# A helical minibinder against the heme-degrading monooxygenase HmoA

The starting design was an 86-residue minibinder that laid two helices against HmoA, a heme-degrading monooxygenase from Paenibacillaceae. Every structure and binding effect described here was computed, not measured.

Target sequence: MISEVASLYIIDGLASEFESQFRRASPLLSGSRGYISHELHKCIEERNKYLLMIKWRSVSDHLISFKQSTAYEEWRLMLAPFFDSAVEAEHYISIRLPSTNSDTSKVSEGPI

Starting binder: MSEAERERKRRLLREYRRLAVAILAKLNEEEDEALREVDEDFFSGGGEGPESRAEAAEAVRARYLKNLSDLNELTKEKMRELERRR

Predicted complex (target, then binder):
Amino acid sequence: MISEVASLYIIDGLASEFESQFRRASPLLSGSRGYISHELHKCIEERNKYLLMIKWRSVSDHLISFKQSTAYEEWRLMLAPFFDSAVEAEHYISIRLPSTNSDTSKVSEGPI
Amino acid sequence: MSEAERERKRRLLREYRRLAVAILAKLNEEEDEALREVDEDFFSGGGEGPESRAEAAEAVRARYLKNLSDLNELTKEKMRELERRR
């Protein structure tokens, strides 16, 4: 399982329209092979800044299957007009942390 | 290039992107209306099967994708114009 993380900076005055467009584009992500989940978070400290988190089953499902798909091209075209700067994505694997009661699952699907 | 020229270029690109967003909103409205018409034709008892509805909806979505691609090409042309200016 891989987490893809990107900070999105939206042109001032267009945040509400961006959120609406993102909702419209979400099925292109959720319908993709290897997709697990995604979340869009609005930054409290900085206006027009968002964090996008997408969980994929594997690197090949993301980097090979999705990014070469028509769905990715449409997703990109639907959202690109809103960005005030280039989007840089990074990829993470989860590091399991010990708990006091062994493996009780407290992991949410979203970042904190 | 001076800092003032870079700032003017950034401002012009932002204004063009605001226009692109307005155009995108119109494309969204047109797609929604067309898909609504596909559903209305199907549920009004026209006798068409689910395959005919699916074909009509696919055509609407293909037109939307083409219009998105055209908008992107216009944006690329505008960016090239701004890059040529000194």
């Amino acid at each position: 399982m891989i987490s893809e993380v990107a900070s999105l900076y939206i042109i001032d005055g267009l945040a509400s329209e961006f959120e609406s467009q993102f909702r419209r584009a979400s099925p292109l992500l959720s319908g993709s092979r290897g997709y697990i989940s995604h979340e869009l978070h609005k930054c409290i400290e900085e206006r027009n800044k968002y964090l996008l988190m997408i969980k994929w089953r594997s690197v090949s499902d993301h980097l090979i299957s999705f990014k070469q798909s028509t769905a990715y091209e449409e997703w990109r075209l639907m959202l690109a007009p809103f960005f005030d700067s280039a989007v840089e994505a990074e990829h993470y694997i989860s590091i399991r942390l010990p708990s006091t009661n062994s493996d009780t699952s407290k992991v949410s699907e979203g970042p904190i | 290039m001076s800092e003032a020229e870079r700032e003017r270029k950034r401002r012009l690109l932002r204004e063009y992107r605001r226009l692109a967003v307005a155009i995108l909103a119109k494309l969204n409205e047109e797609e929604d209306e067309a898909l609504r018409e596909v559903d209305e034709d199907f549920f009004s008892g026209g006798g068409e099967g689910p395959e005919s509805r699916a074909e009509a909806a696919e055509a609407v979505r293909a037109r939307y994708l083409k219009n998105l691609s055209d908008l992107n090409e216009l944006t690329k042309e505008k960016m090239r114009e701004l890059e040529r200016r000194r």

On binder helix 1, R14 formed a salt bridge with target D84, R17 rested on target I11, and R18 hydrogen-bonded to the backbone of target D12. Binder V21 and L24 together covered target L14, Q21, P81 and F82, while binder N28, E31 and D32 gathered around target R24. On helix 2, Y64, L65, L68 and N72 lay along target E74, L77 and M78.

## The helix 2 face and its neighbours

Had the binder taken on R17F/R61K/Y64V/L68G, the predicted result would have been a large loss of binding. The variant could not be placed reliably. Binder Y64 and L68 had both covered target M78, so shrinking them probably removed hydrophobic packing, and glycine may also have loosened the helix.

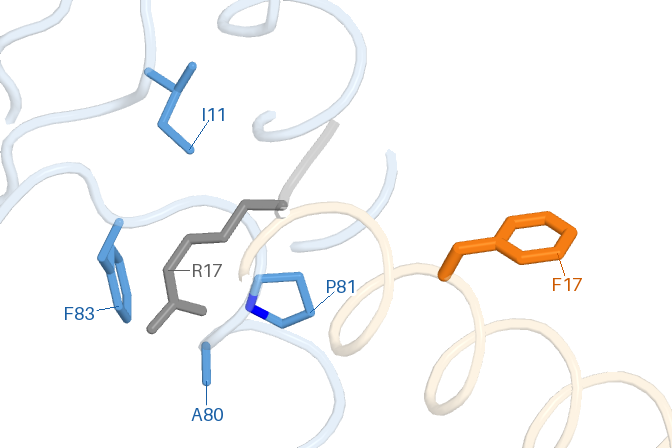
R17F overlaid on the earlier pose near target I11, P81 and F83, with the old side chain gray, the new one orange and target residues blue. The close-ups each come from a single predicted structure, whose polar contacts are dashed; the description keeps to bonds found in a majority of the models.

Taken as a set, E31D/L65M/L68Y/N72Q appeared to strongly disfavor predicted binding. No dependable pose emerged. Tyrosine may have been too bulky for the leucine's place against target L77 and M78, and aspartate offered less reach toward target R24.

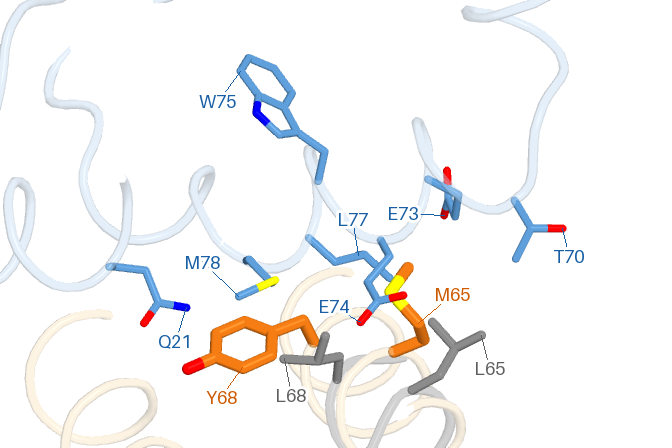
L68Y and L65M overlaid on the earlier pose near target E74, L77 and M78.

As far as modelled binding went, R18H/Y64K was detrimental. Histidine preserved the backbone hydrogen bond to target D12. Lysine traded packing on target M78 for a salt bridge with E74, but lay near the like charge of target R24. Binder L68 also lost target M78, and binder R14 lost its salt bridge, so the new ion pair apparently could not cover the cost.

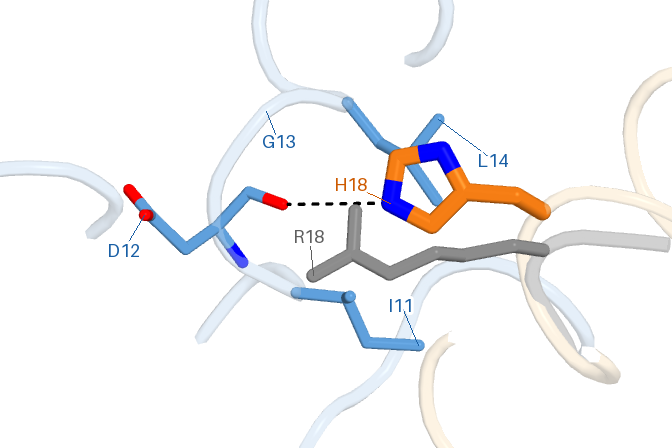
R18H beside target D12, G13 and L14.

The prediction for A20K/L65D, in summary, was a large setback. The pose was uncertain, but binder L65 had leaned on target E74, and an aspartate there would plausibly have been repelled.

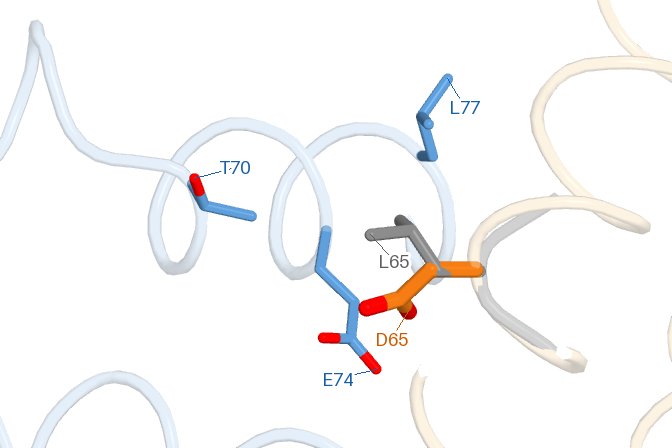
L65D overlaid on the earlier pose near target E74 and L77.

## Around target P81 and F82

It seemed that L24N/S69N left predicted affinity lower. Binder L24 had nestled against target Q21 and F82, which asparagine only grazed. Although binder N69 settled onto target L77, binder R14 and R18 lost their polar links to target D84 and D12. A polar amide probably suited the aromatic surface less well than leucine.

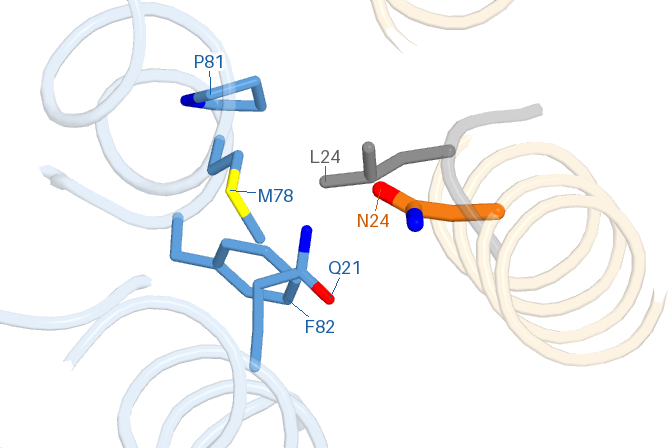
L24N beside target Q21, P81 and F82.

When the binder took on R17N/L65F, the result was an improvement in predicted binding. Binder N17 kept target I11 and added P81, while binder F65 kept target E74 and added M78. Binder R14 also came to rest on target I11. Aromatic rings pack well against methionine, which may have helped, though neither edit was tested alone. Both entered the baseline.

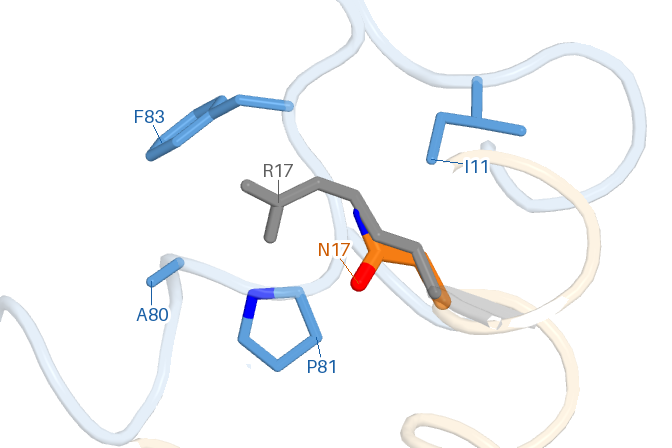
R17N beside target I11, P81 and F83.

## The target loops at D12 and D84

Taken together, N17H/R18L/F65P/N72L appeared to weigh heavily against predicted binding, and the variant found no trustworthy pose. Proline removed the ring that had met target M78 and, lacking a backbone amide hydrogen, probably disturbed helix 2.

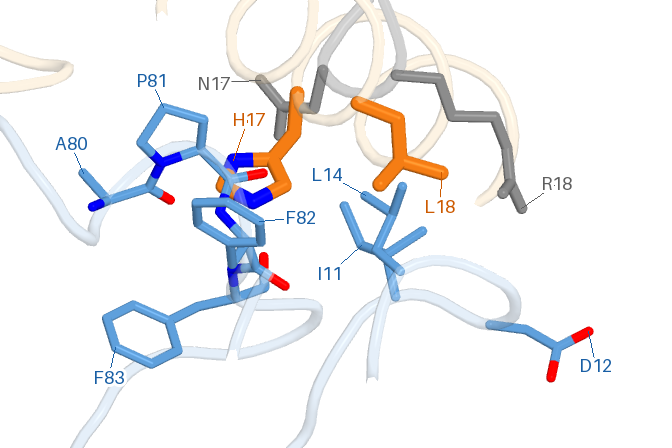
R18L and N17H overlaid on the earlier pose near target I11, D12 and P81.

For computed binding, R18L/R61Y was highly detrimental. Binder L18 lay against target L14 but gave up the hydrogen bond to target D12, since a leucine side chain has no donor for a backbone carbonyl. Binder Y61 made no lasting contact, where arginine had brushed target L28. The missing bond was a plausible cause, though either edit could have contributed.

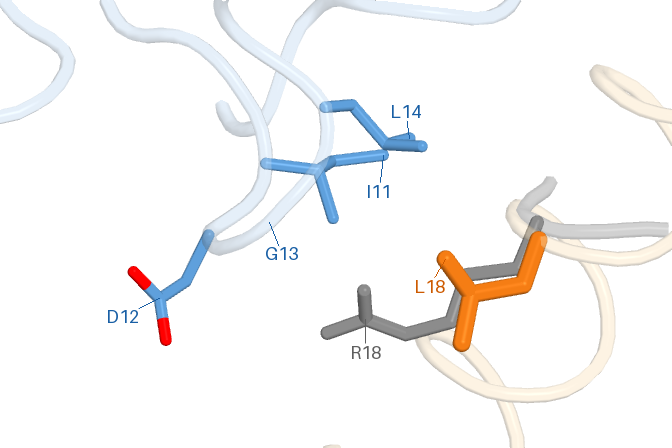
R18L beside target D12 and L14.

In summary, R14A/R61A was a severe predicted setback. Neither alanine held onto the target. Truncating binder R14 removed both its packing on target I11 and its salt bridge with D84. That suggested a need for a long, positive side chain, although this variant, like the previous one, also replaced binder R61.

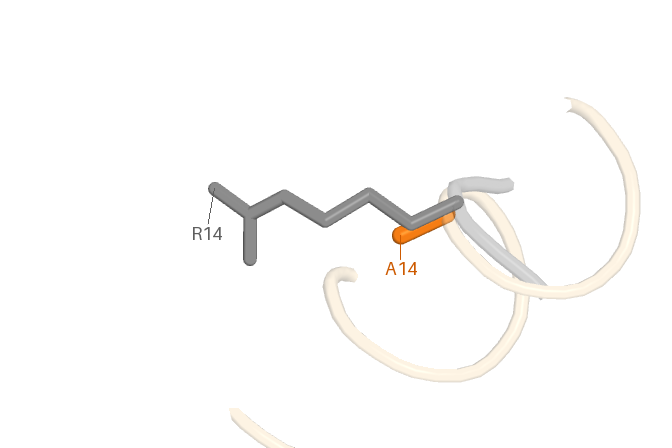
R14A, with the old binder overlaid on the new pose and no target residue near enough to draw.

## The surface spanning target L77 and P81

Had the binder adopted A20P/E31Y/F65L/L68F, a steep loss of binding would have been expected. With no reliable pose, the causes could only be inferred. Proline may have bent helix 1, tyrosine removed a charge that had paired with target R24, and swapping leucine and phenylalanine may have spoiled the fit around target M78.

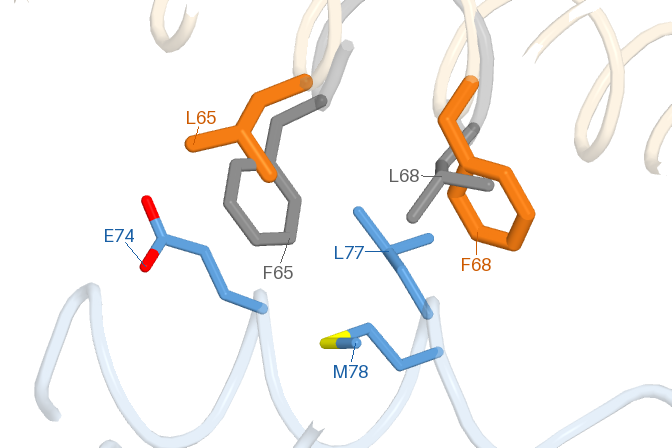
L68F and F65L overlaid on the earlier pose near target E74, L77 and M78.

Taken as a group, L13R/Y16L/S69R/N72H appeared to favor predicted binding. Binder R69 lay against target L77, which the short serine had scarcely reached, and binder H72 maintained contact with the same leucine. Binder A20 also closed onto target P81. The aliphatic stem of arginine may have supplied useful packing. Binder positions 13 and 16 had no steady target contact before or after, leaving their part unexplained. All four edits joined the baseline.

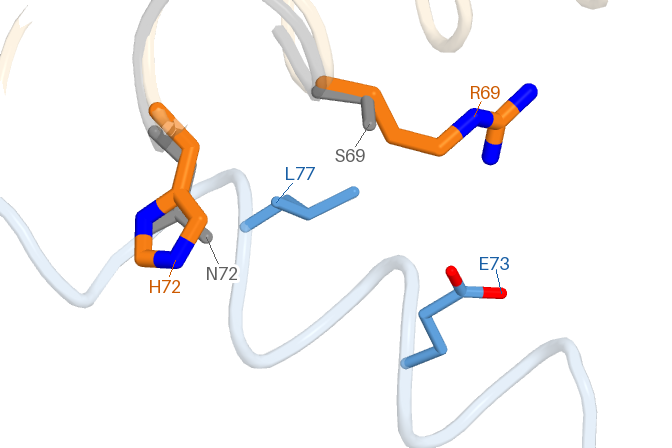
S69R and N72H beside target E73 and L77.

As far as predicted binding went, N17R/A20L/L24I/N28S was detrimental. Binder L20 and S28 retained their predecessors' contacts, but binder I24 left target Q21 and F82 for P81. Binder R17 exchanged its packing for a backbone hydrogen bond to target F83, and binder R14 lost its salt bridge. The branched isoleucine may have fitted less well, or the restored arginine may have disturbed its neighbour.

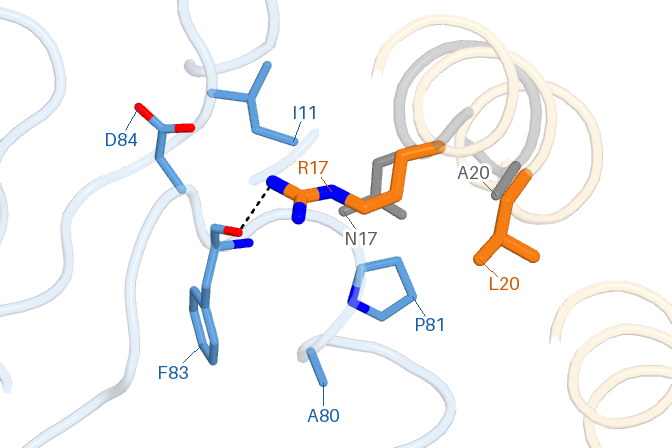
N17R and A20L beside target I11, P81, F83 and D84.

The computed verdict on A20T/L24R/D32E/Y64F was a major setback, with no convincing placement on the target. The likeliest difficulty was a charged arginine where leucine had covered target F82, since the other edits were chemically milder.

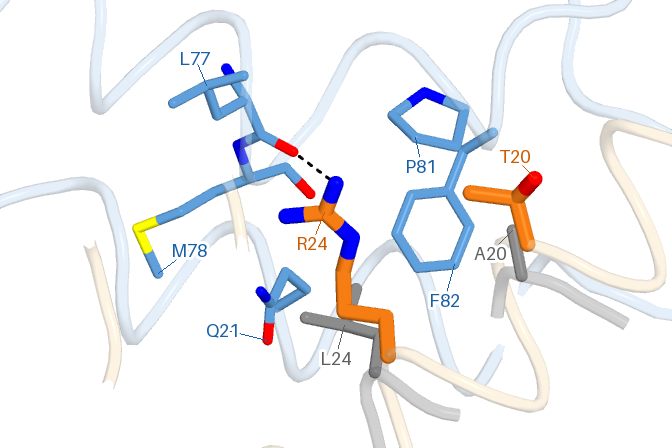
L24R and A20T near target Q21, P81 and F82.

It seemed that N17Q/L24K/F65Y/R69V left modelled affinity far lower. Binder Q17 hydrogen-bonded to the backbone of target P81 and F83, and binder K24 to that of target L77. However, the lysine abandoned target F82, binder Y65 and L68 both lost target M78, and binder V69 hardly reached target L77. The extra hydrogen bonds apparently did not compensate for the rearranged hydrophobic packing.

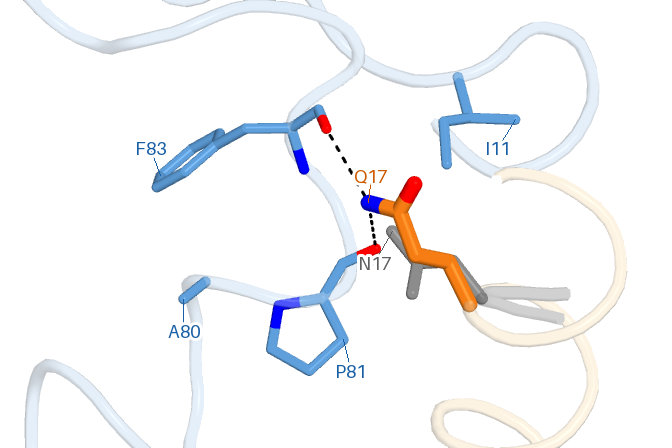
N17Q beside target I11, P81 and F83.

Had the binder acquired V21E/L24V/R61L/F65Y, the predicted result would have been much weaker binding. The pose was unresolved. Binder V21 had sat among target L14, P81 and F82, a nonpolar setting in which burying glutamate was probably costly.

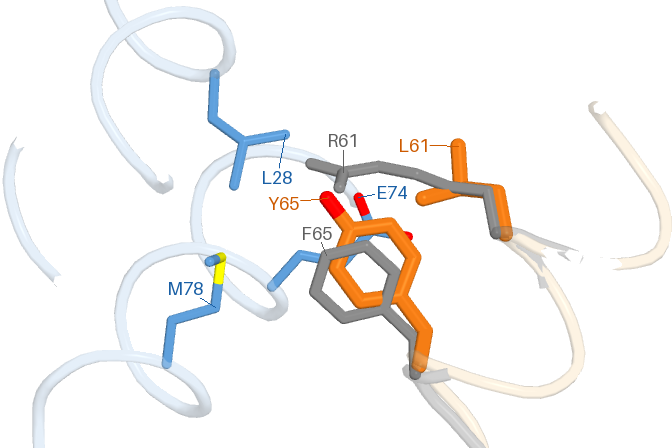
F65Y and R61L overlaid on the earlier pose near target L28, E74 and M78.

Taken as a pair, R61N/R69P appeared to sharply disfavor computed binding. Proline still touched target L77, while binder position 61 lost its glancing contact and binder R14 no longer packed against target D84. These small changes did not explain so large a drop, though proline may have strained helix 2.

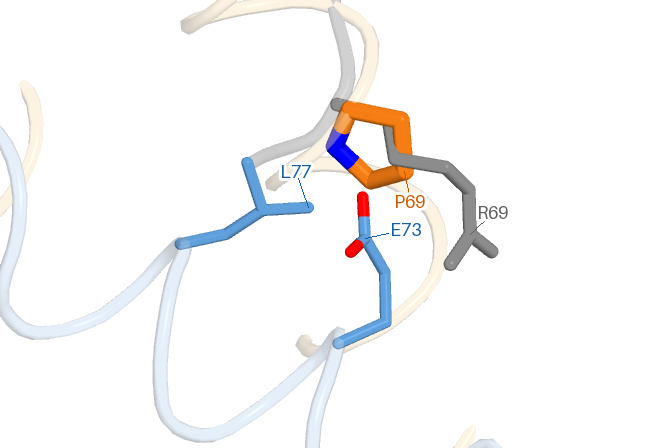
R69P beside target E73 and L77.

## The interface as a whole

The best design combined L13R/Y16L/R17N/L65F/S69R/N72H. Its interface was modelled with confidence, and it was predicted to bind far better than the starting design.

Final binder: MSEAERERKRRLRRELNRLAVAILAKLNEEEDEALREVDEDFFSGGGEGPESRAEAAEAVRARYFKNLRDLHELTKEKMRELERRR

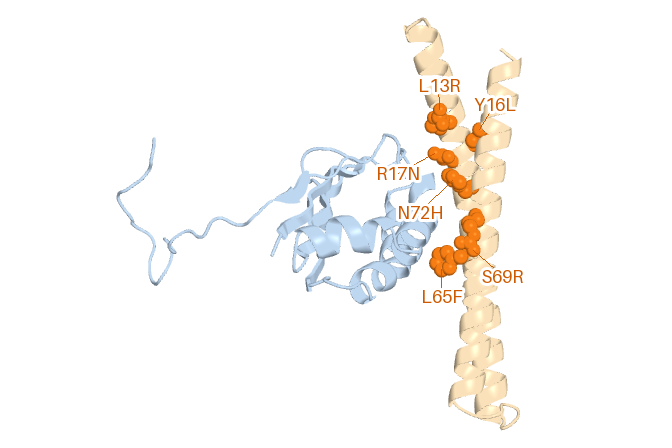
The final complex, with the target pale blue, the binder pale orange and side chains that differ from the start as orange spheres.

The predictions favored a hydrophobic centre, with binder V21 and L24 on target F82, a small A20 against target P81, and binder Y64, F65 and L68 around target M78. Beside it, they favored a compact polar N17 on the binder against target I11 and P81, and side chains at binder positions 69 and 72 that reached target L77.

At the edges, the preferred design paired binder R14 with target D84, kept a hydrogen-bond donor at binder position 18 for target D12, and surrounded target R24 with binder N28 and the acidic E31 and D32. Every variant that replaced binder R61 fared badly, despite its slight contact.

Because edits always came in groups, these preferences remained inferences. On the binder, the predictions argued against helical proline or glycine, polar or charged residues at positions 21, 24 and 64, an acid facing target E74, and new polar bonds gained at the expense of central packing.